The target was the bacterial small ribosomal subunit protein bS6.

Target sequence: MERRSNGMNKYESIFIINPELGEEKRKEVIDKIKAVITSSGGNLLGLDEWGVRRLAYPVKGCEEGYYCFLNLEAIPAVIESLERNYRTIEEIIKYLSVRIEERKPKPKKIKPKRYRPRIKQEYGNRRYESRRYERR

Starting minibinder sequence: GEVEVETSDGVKVRASKEKNTVWIQLAGKPEEEGKLFDLAFIRLQLKKLEQDPNLSKEARALIRALREAFRRLQ

Modelled complex:
Amino acid sequence: MERRSNGMNKYESIFIINPELGEEKRKEVIDKIKAVITSSGGNLLGLDEWGVRRLAYPVKGCEEGYYCFLNLEAIPAVIESLERNYRTIEEIIKYLSVRIEERKPKPKKIKPKRYRPRIKQEYGNRRYESRRYERR
Amino acid sequence: GEVEVETSDGVKVRASKEKNTVWIQLAGKPEEEGKLFDLAFIRLQLKKLEQDPNLSKEARALIRALREAFRRLQ
């Protein structure tokens, strides 16, 4: 399979909105974040609003937050824009973004190594790191 | 579900899918110093940590405990 990199990477990102924000203002924040992604050339793969959940510790006086989860593909500059917006929008109280590396298909195991018996060269002198475990 | 894992190094992790929480007690620390974290954030943070080639022994122990806990959750 031919892969032509165009610099797009996959990212997952969580941001938390102040739960005291009214629904209309919350939608405006979410729409702004979506717009930042798309206007910067990113590809929003999904956005999931998990709703209000407890925080492990208070943030900005909030003991809860409204959680949003994003999947996107983007060049790194888009992520920098996204996180700049996370930092500047007062109603976003916490966030984290992570690049997701695609798992490469494992190379096919071609043949079982055509085994070559490890020559049994071991005996006294060779138990030198027989190493396995030392039970017994 | 809910799971609890302890590594041989003494890291203890207690995770709850229903509560969306992960509790972590680092090796050598008393139980009252255990800390509660958001499960969603810990899952994402684990992905970041797993990509770091220069992890300390302590970080590797934490990662092992978290991976096992998440494996048992699903």
């Amino acid at each position: 399979m031919e892969r032509r990199s165009n610099g797009m990477n996959k990212y997952e990102s969580i941001f938390i909105i102040n739960p005291e924000l009214g629904e209309e203002k919350r939608k405006e924040v979410i729409d702004k974040i979506k717009a930042v992604i798309t206007s910067s050339g990113g590809n929003l793969l999904g956005l999931d609003e998990w709703g209000v959940r407890r925080l492990a510790y208070p943030v900005k006086g909030c003991e809860e937050g409204y959680y949003c989860f994003l999947n996107l593909e983007a060049i790194p500059a888009v992520i920098e824009s996204l996180e700049r917006n996370y930092r500047t929008i007062e109603e976003i109280i916490k966030y984290l973004s992570v690049r997701i590396e695609e798992r490469k298909p494992k190379p096919k195991k071609i043949k079982p190594k055509r085994y070559r018996p490890r020559i049994k060269q071991e005996y006294g002198n060779r138990r030198y790191e027989s190493r396995r475990y030392e039970r017994r | 579900g809910e799971v609890e894992v302890e590594t041989s190094d003494g890291v203890k992790v207690r995770a709850s899918k229903e509560k969306n929480t992960v509790w972590i007690q680092l090796a050598g620390k008393p139980e009252e110093e255990g800390k509660l974290f958001d499960l969603a954030f810990i899952r994402l943070q684990l992905k970041k940590l797993e990509q770091d080639p220069n992890l300390s022994k302590e970080a590797r122990a934490l990662i092992r405990a978290l991976r096992e806990a998440f494996r048992r959750l699903q």

Every structure and binding effect described here was predicted by computation, not measured.

The first mutant of the binder carried valine in place of Leu36, valine in place of Leu44 and isoleucine in place of Gln51. For binding to the target, these changes were predicted to be detrimental. In the starting binder's first helix, Leu44 rested against target Glu12, Ile14, Leu96 and Val98, and Gln51 hydrogen-bonded to the backbone of target Arg99. Binder Leu36, on the fourth strand, only grazed target Ala56. The mutant could not be placed reliably. Shorter side chains or the loss of glutamine's amide may have been responsible, and the starting design remained the parent.

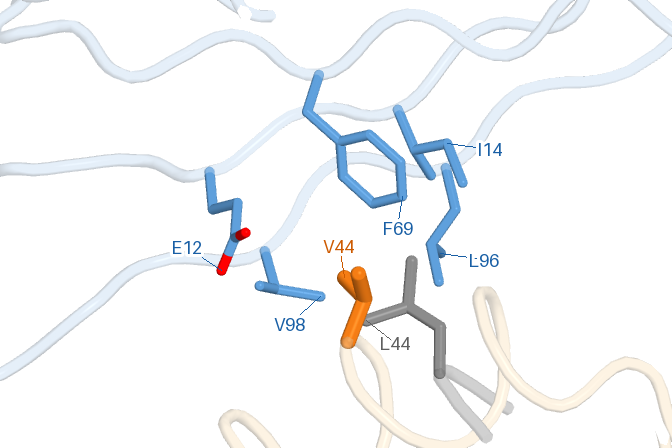
Valine (orange) in place of binder Leu44 (gray), with target Glu12, Ile14, Phe69, Leu96 and Val98 in blue. In every panel, a dashed line is a polar contact in that particular model; the text goes by what most predictions agree on, which may be fewer bonds.

For proline in place of Asn20, leucine in place of Phe37 and serine in place of Ala40, predicted binding was far lower. In the parent, Asn20 on the third strand lay against target Arg53, while Phe37 brushed target Ala56 and Ala40 brushed target Ile14 and Trp50. No dependable complex emerged. Proline lacks the backbone hydrogen used in strand pairing and may have distorted the binder's sheet, although it was not tested alone. The changes were dropped.

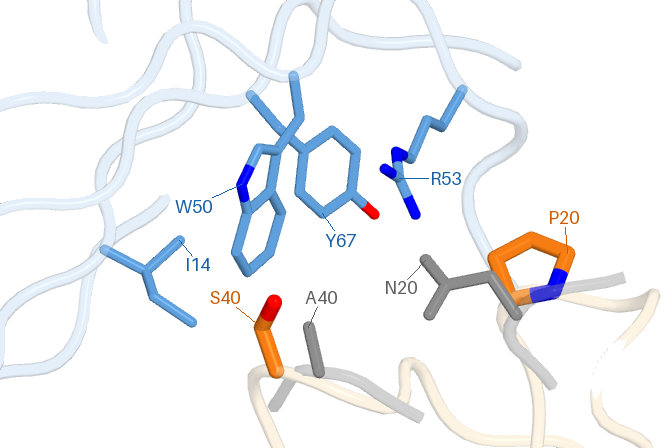
Serine in place of binder Ala40 and proline in place of Asn20, overlaid on the parent's pose near target Ile14, Trp50, Arg53 and Tyr67.

The bottom line on tryptophan in place of Phe41 was poorer predicted binding. From the binder's first helix, the phenyl ring had nestled among target Ile14, Ile16, Tyr67, Lys94, Tyr95 and Leu96, a largely hydrophobic patch of sheet. The mutant's position on the target was uncertain, but the larger indole ring probably needed more room than this patch offered. Phe41 was retained.

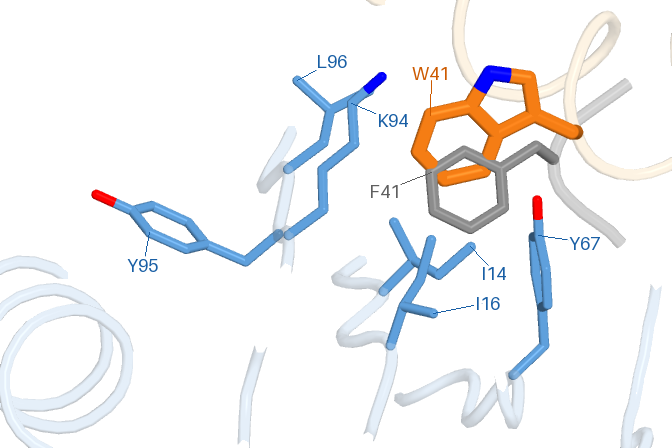
Tryptophan in place of binder Phe41, with target Ile14, Ile16, Tyr67, Lys94, Tyr95 and Leu96.

With tyrosine in place of Asp38, binding was expected to be far poorer. Asp38, on the binder's fourth strand, had both touched and hydrogen-bonded to target Tyr67. A small carboxylate is a good acceptor for a phenolic hydroxyl, and a bulky ring plausibly could not reproduce that geometry. There was no trustworthy complex in which to check this, and the parent kept its aspartate.

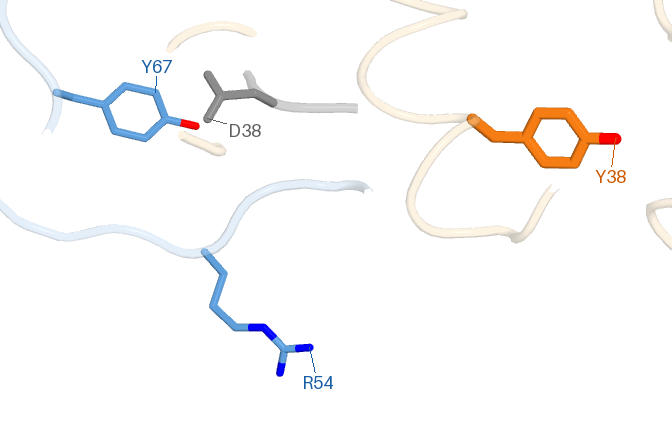
Tyrosine in place of binder Asp38, overlaid on the parent's pose near target Arg54 and Tyr67.

Our model estimated that asparagine in place of Leu44, tyrosine in place of Gln45 and alanine in place of Gln51 together greatly diminished binding. The parent's Gln45 leaned on target Leu96, beside the patch covered by binder Leu44. The mutant, which found no convincing placement, offered a polar amide to that mostly nonpolar patch and lacked the side chain that had bonded to target Arg99. Any of these helix changes could have contributed, and none was kept.

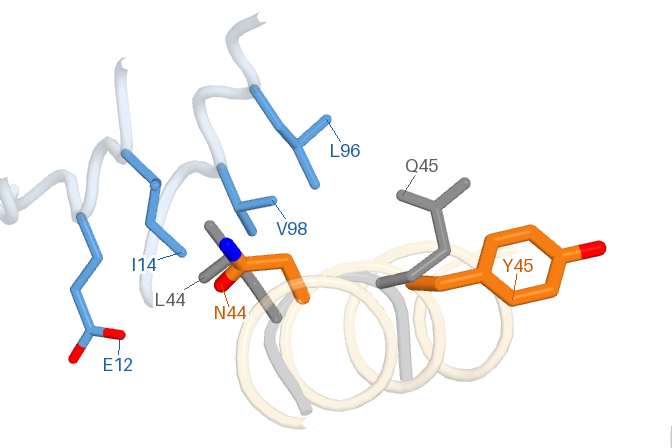
Tyrosine in place of binder Gln45 and asparagine in place of Leu44, overlaid on the parent's pose near target Glu12, Ile14, Leu96 and Val98.

Given alanine in place of Leu44, the binder's hold on the target was predicted to loosen sharply. The mutant's contacts could not be assigned, but a methyl group was unlikely to span target Ile14, Leu96 and Val98 as leucine had. Since alanine suits helices well, lost hydrophobic packing seemed a better explanation than a damaged helix. Leu44 stayed.

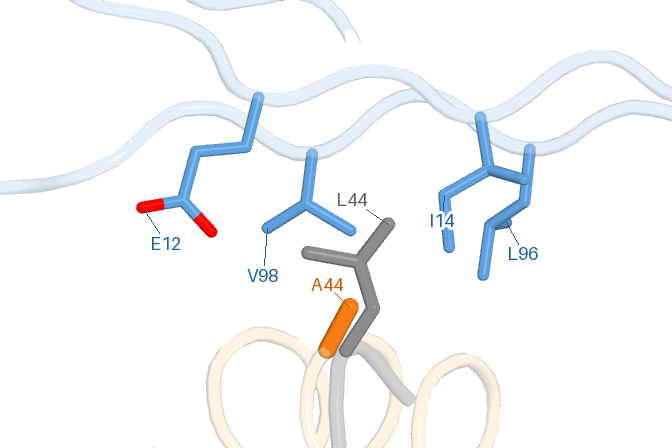
Alanine in place of binder Leu44, overlaid on the parent's pose near target Glu12, Ile14, Leu96 and Val98.

For modelled binding, arginine in place of Gln45 was beneficial. Both side chains lay against target Leu96, and the binder shifted on the target. Arginine's longer aliphatic stem may have covered the leucine better while leaving its charge in water, but no new partner appeared to confirm a cause. This mutant became the parent.

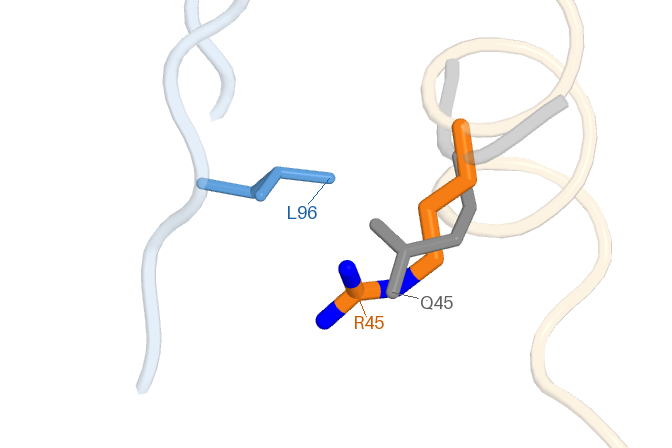
Arginine in place of binder Gln45, with target Leu96.

For alanine in place of Thr21, computed binding was higher. This position on the binder's third strand met target Ala56 before and after. The binder moved, and its Phe41 lost touch with target Tyr67. A small nonpolar side chain may have sat more comfortably against the target's loop than branched, polar threonine, though the contacts alone did not explain the gain. Ala21 joined Arg45 in the parent.

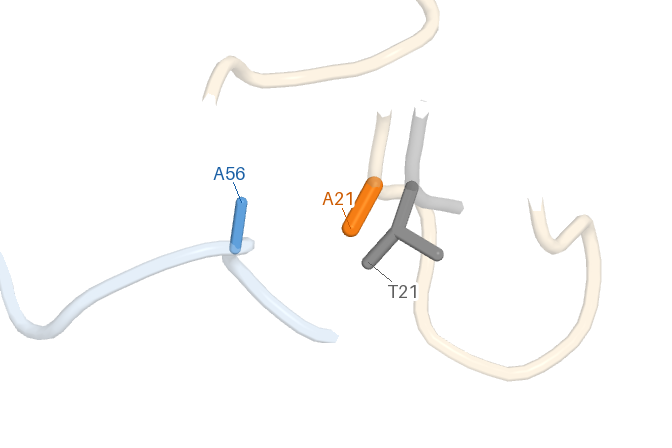
Alanine in place of binder Thr21, with target Ala56.

The net result of phenylalanine in place of Asp38, tyrosine in place of Phe41 and glutamine in place of Arg45 was much poorer predicted binding. No reliable arrangement was found. Binder Phe38 could not supply aspartate's hydrogen bond to target Tyr67, binder Tyr41 brought a hydroxyl to a hydrophobic site, and Gln45 undid an earlier gain. Their shares of the loss could not be separated, and the parent stood.

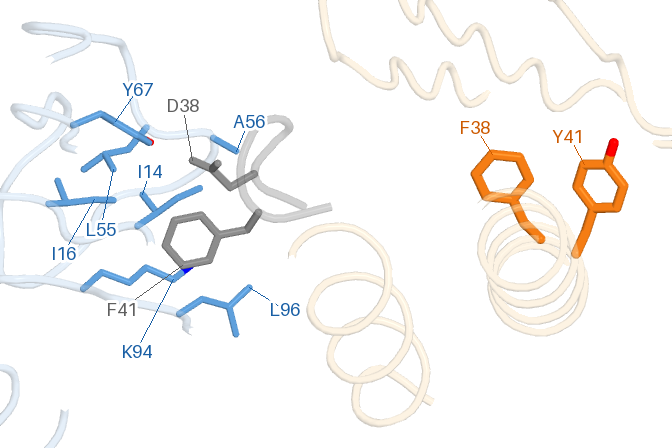
Tyrosine in place of binder Phe41 and phenylalanine in place of Asp38, overlaid on the parent's pose near target Ile14, Ile16, Ala56, Tyr67 and Leu96.

With arginine in place of Lys19, serine in place of Pro30 and methionine in place of Ile42, binding was expected to be better. Binder loop residue 19 only skimmed target Arg54, Leu55 and Ala56 in either form, and binder residues 30 and 42 made no lasting contact. However, the binder repositioned so that its Leu36 met target Tyr57 and its Phe41 regained target Tyr67. The benefit may therefore have been indirect, with no single change identifiable as the cause. All three were carried into the parent.

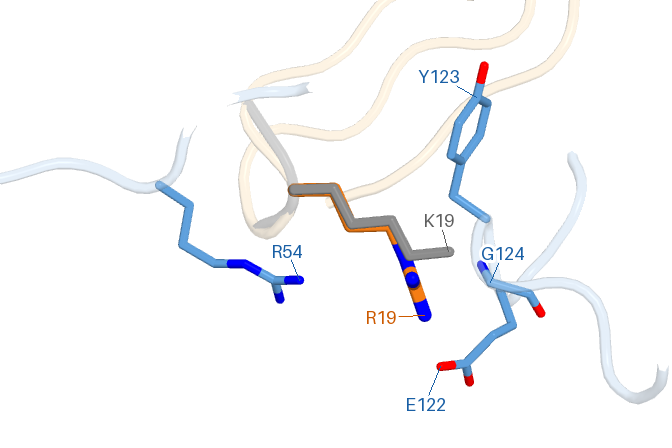
Arginine in place of binder Lys19, with the previous binder overlaid on the new pose near target Arg54, Glu122, Tyr123 and Gly124.

Our model estimated that valine in place of Leu44, this time alone, diminished binding. Valine still reached target Ile14, Leu96 and Val98, but traded target Glu12 for Phe69 as the binder shifted, and binder Lys47 settled against target Glu12. The list of partners thus gave no obvious reason for the loss. Shorter, beta-branched valine may have filled the site less snugly or suited the helix less well. The parent kept leucine.

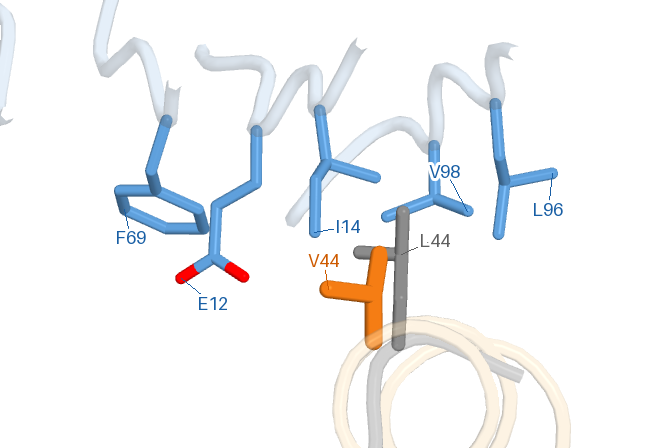
Valine in place of binder Leu44, with the parent overlaid on the new pose near target Glu12, Ile14, Phe69, Leu96 and Val98.

Given glutamate in place of Arg14, leucine in place of Ser16 and tyrosine in place of Phe41, the binder's hold was predicted to loosen greatly. Binder residues 14 and 16, on the second strand, had no persistent target partners, and the mutant's placement was unresolved. Burying a hydroxyl at binder position 41 was again a suspect, but the strand changes could also have disturbed the fold. The mutant was set aside.

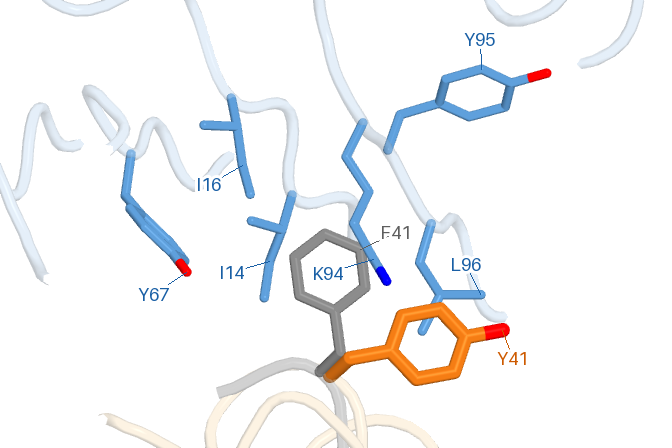
Tyrosine in place of binder Phe41, overlaid on the parent's pose near target Ile14, Ile16, Tyr67, Lys94, Tyr95 and Leu96.

For predicted binding, glutamine in place of Ala40, phenylalanine in place of Arg45 and arginine in place of Lys48 were together strongly detrimental. In the parent, these helix positions rested on target Tyr67, Leu96 and Val98, respectively. Bulkier or more rigid side chains may have crowded the helix off the target's sheet, although no credible complex was available to show it. None was adopted.

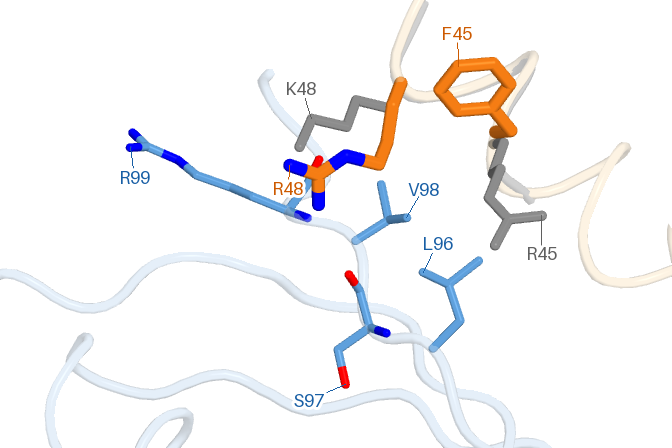
Phenylalanine in place of binder Arg45 and arginine in place of Lys48, overlaid on the parent's pose near target Leu96, Ser97, Val98 and Arg99.

For glutamine in place of Val5, glutamine in place of Glu31 and asparagine in place of Asp38, computed binding was far lower. Of these binder residues, only Asp38 had consistently engaged the target, at Tyr67, and the mutant could not be positioned with confidence. Asparagine is similar in size but neutral, so the carboxylate itself may have mattered. Losing valine from the binder's first strand was another possible cause. The parent was unchanged.

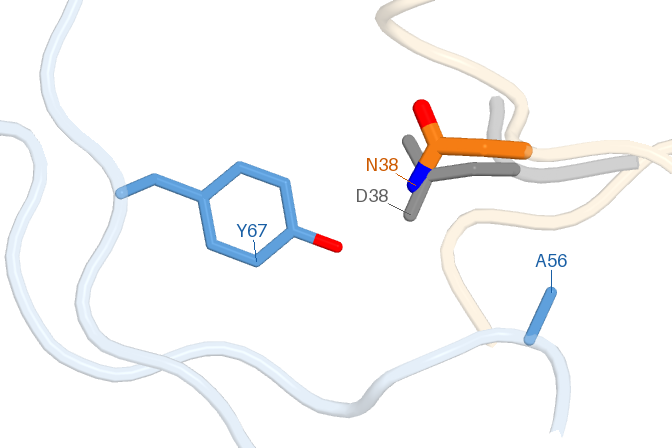
Asparagine in place of binder Asp38, overlaid on the parent's pose near target Ala56 and Tyr67.

The bottom line on methionine in place of Phe41 was that predicted binding was essentially unaffected. Methionine kept the contacts with target Ile14, Ile16, Lys94, Tyr95 and Leu96 but missed Tyr67, and binder Leu36 parted from target Tyr57. A flexible nonpolar chain apparently could stand in for the ring, suggesting that size and hydrophobicity mattered more than aromaticity. With no clear gain, Phe41 stayed.

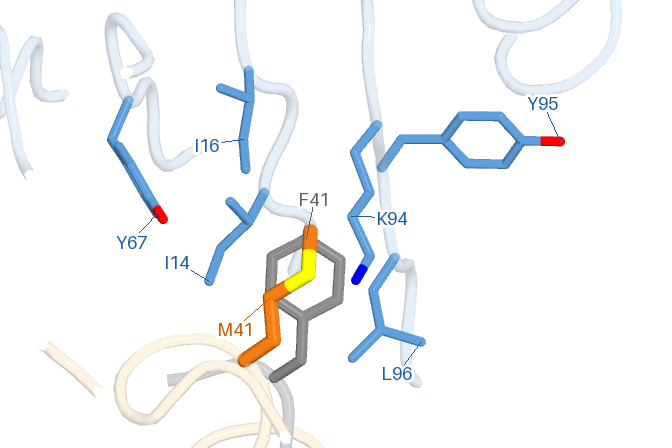
Methionine in place of binder Phe41, with target Ile14, Ile16, Tyr67, Lys94, Tyr95 and Leu96.

Given leucine in place of Glu4, lysine in place of Glu68 and isoleucine in place of Arg72, the binder's grip was expected to hold about steady. The binder shifted, but these positions on its first strand and second helix had no stable target contact before or after, which probably explained their tolerance. The changes were not carried forward.

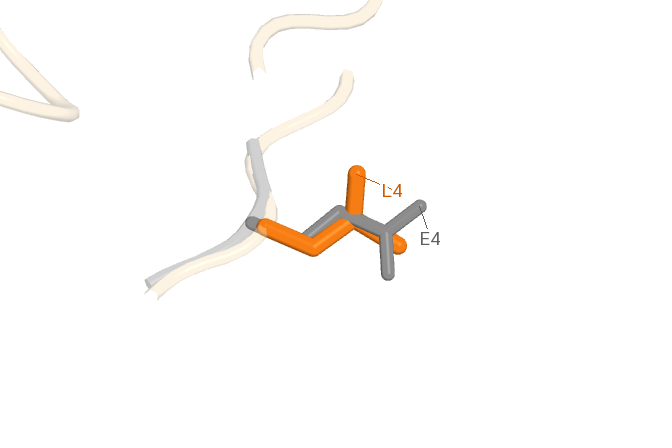
Leucine in place of binder Glu4, with the parent overlaid on the new pose and no target residue near enough to draw.

The best design was the last parent, with arginine in place of Lys19, alanine in place of Thr21, serine in place of Pro30, methionine in place of Ile42 and arginine in place of Gln45. Its interface was confidently modelled, and its predicted binding was far better than the starting design's.

Final sequence: GEVEVETSDGVKVRASKERNAVWIQLAGKSEEEGKLFDLAFMRLRLKKLEQDPNLSKEARALIRALREAFRRLQ

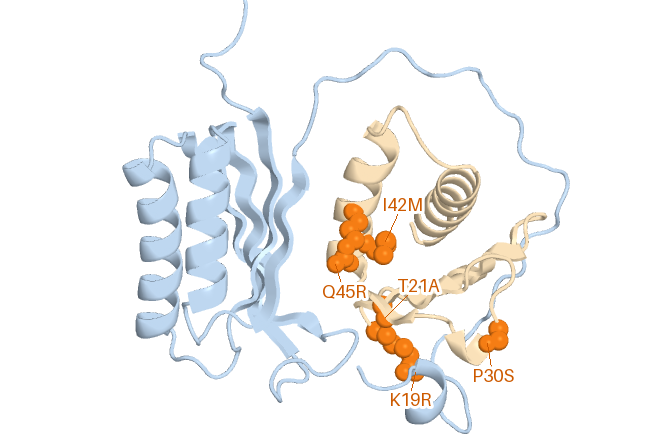
The whole final complex, with the target pale blue, the binder pale orange and side chains that differ from the start as orange spheres.

The predictions favored a helix laying nonpolar side chains across target Ile14, Ile16, Leu96 and Val98. Binder position 41 suited phenylalanine or methionine, and position 44 did best with leucine. Beside them, arginine was preferred to glutamine at binder position 45, over target Leu96, and alanine to threonine at strand position 21, against target Ala56. Polar contacts framed this core in the final model: binder Asp38 and Asn20 hydrogen-bonded to target Tyr67, Asn20 also bonded to the backbone of target Arg54, binder Lys47 formed a salt bridge with target Glu12, and binder Gln51 bonded to the backbone of target Arg99 and Glu101. Of these polar residues, only Asp38 was changed alone.

In the binder, the predictions argued against tryptophan at 41, smaller side chains at 44 and tyrosine at 38. Less certainly, because they came only in combinations, they also disfavored other replacements of Asp38, proline at 20, tyrosine at 41, aromatic rings at 45 and the loss of Ala40 or Gln51. Overall, they favored a closely fitted hydrophobic core with its surrounding hydrogen bonds left intact.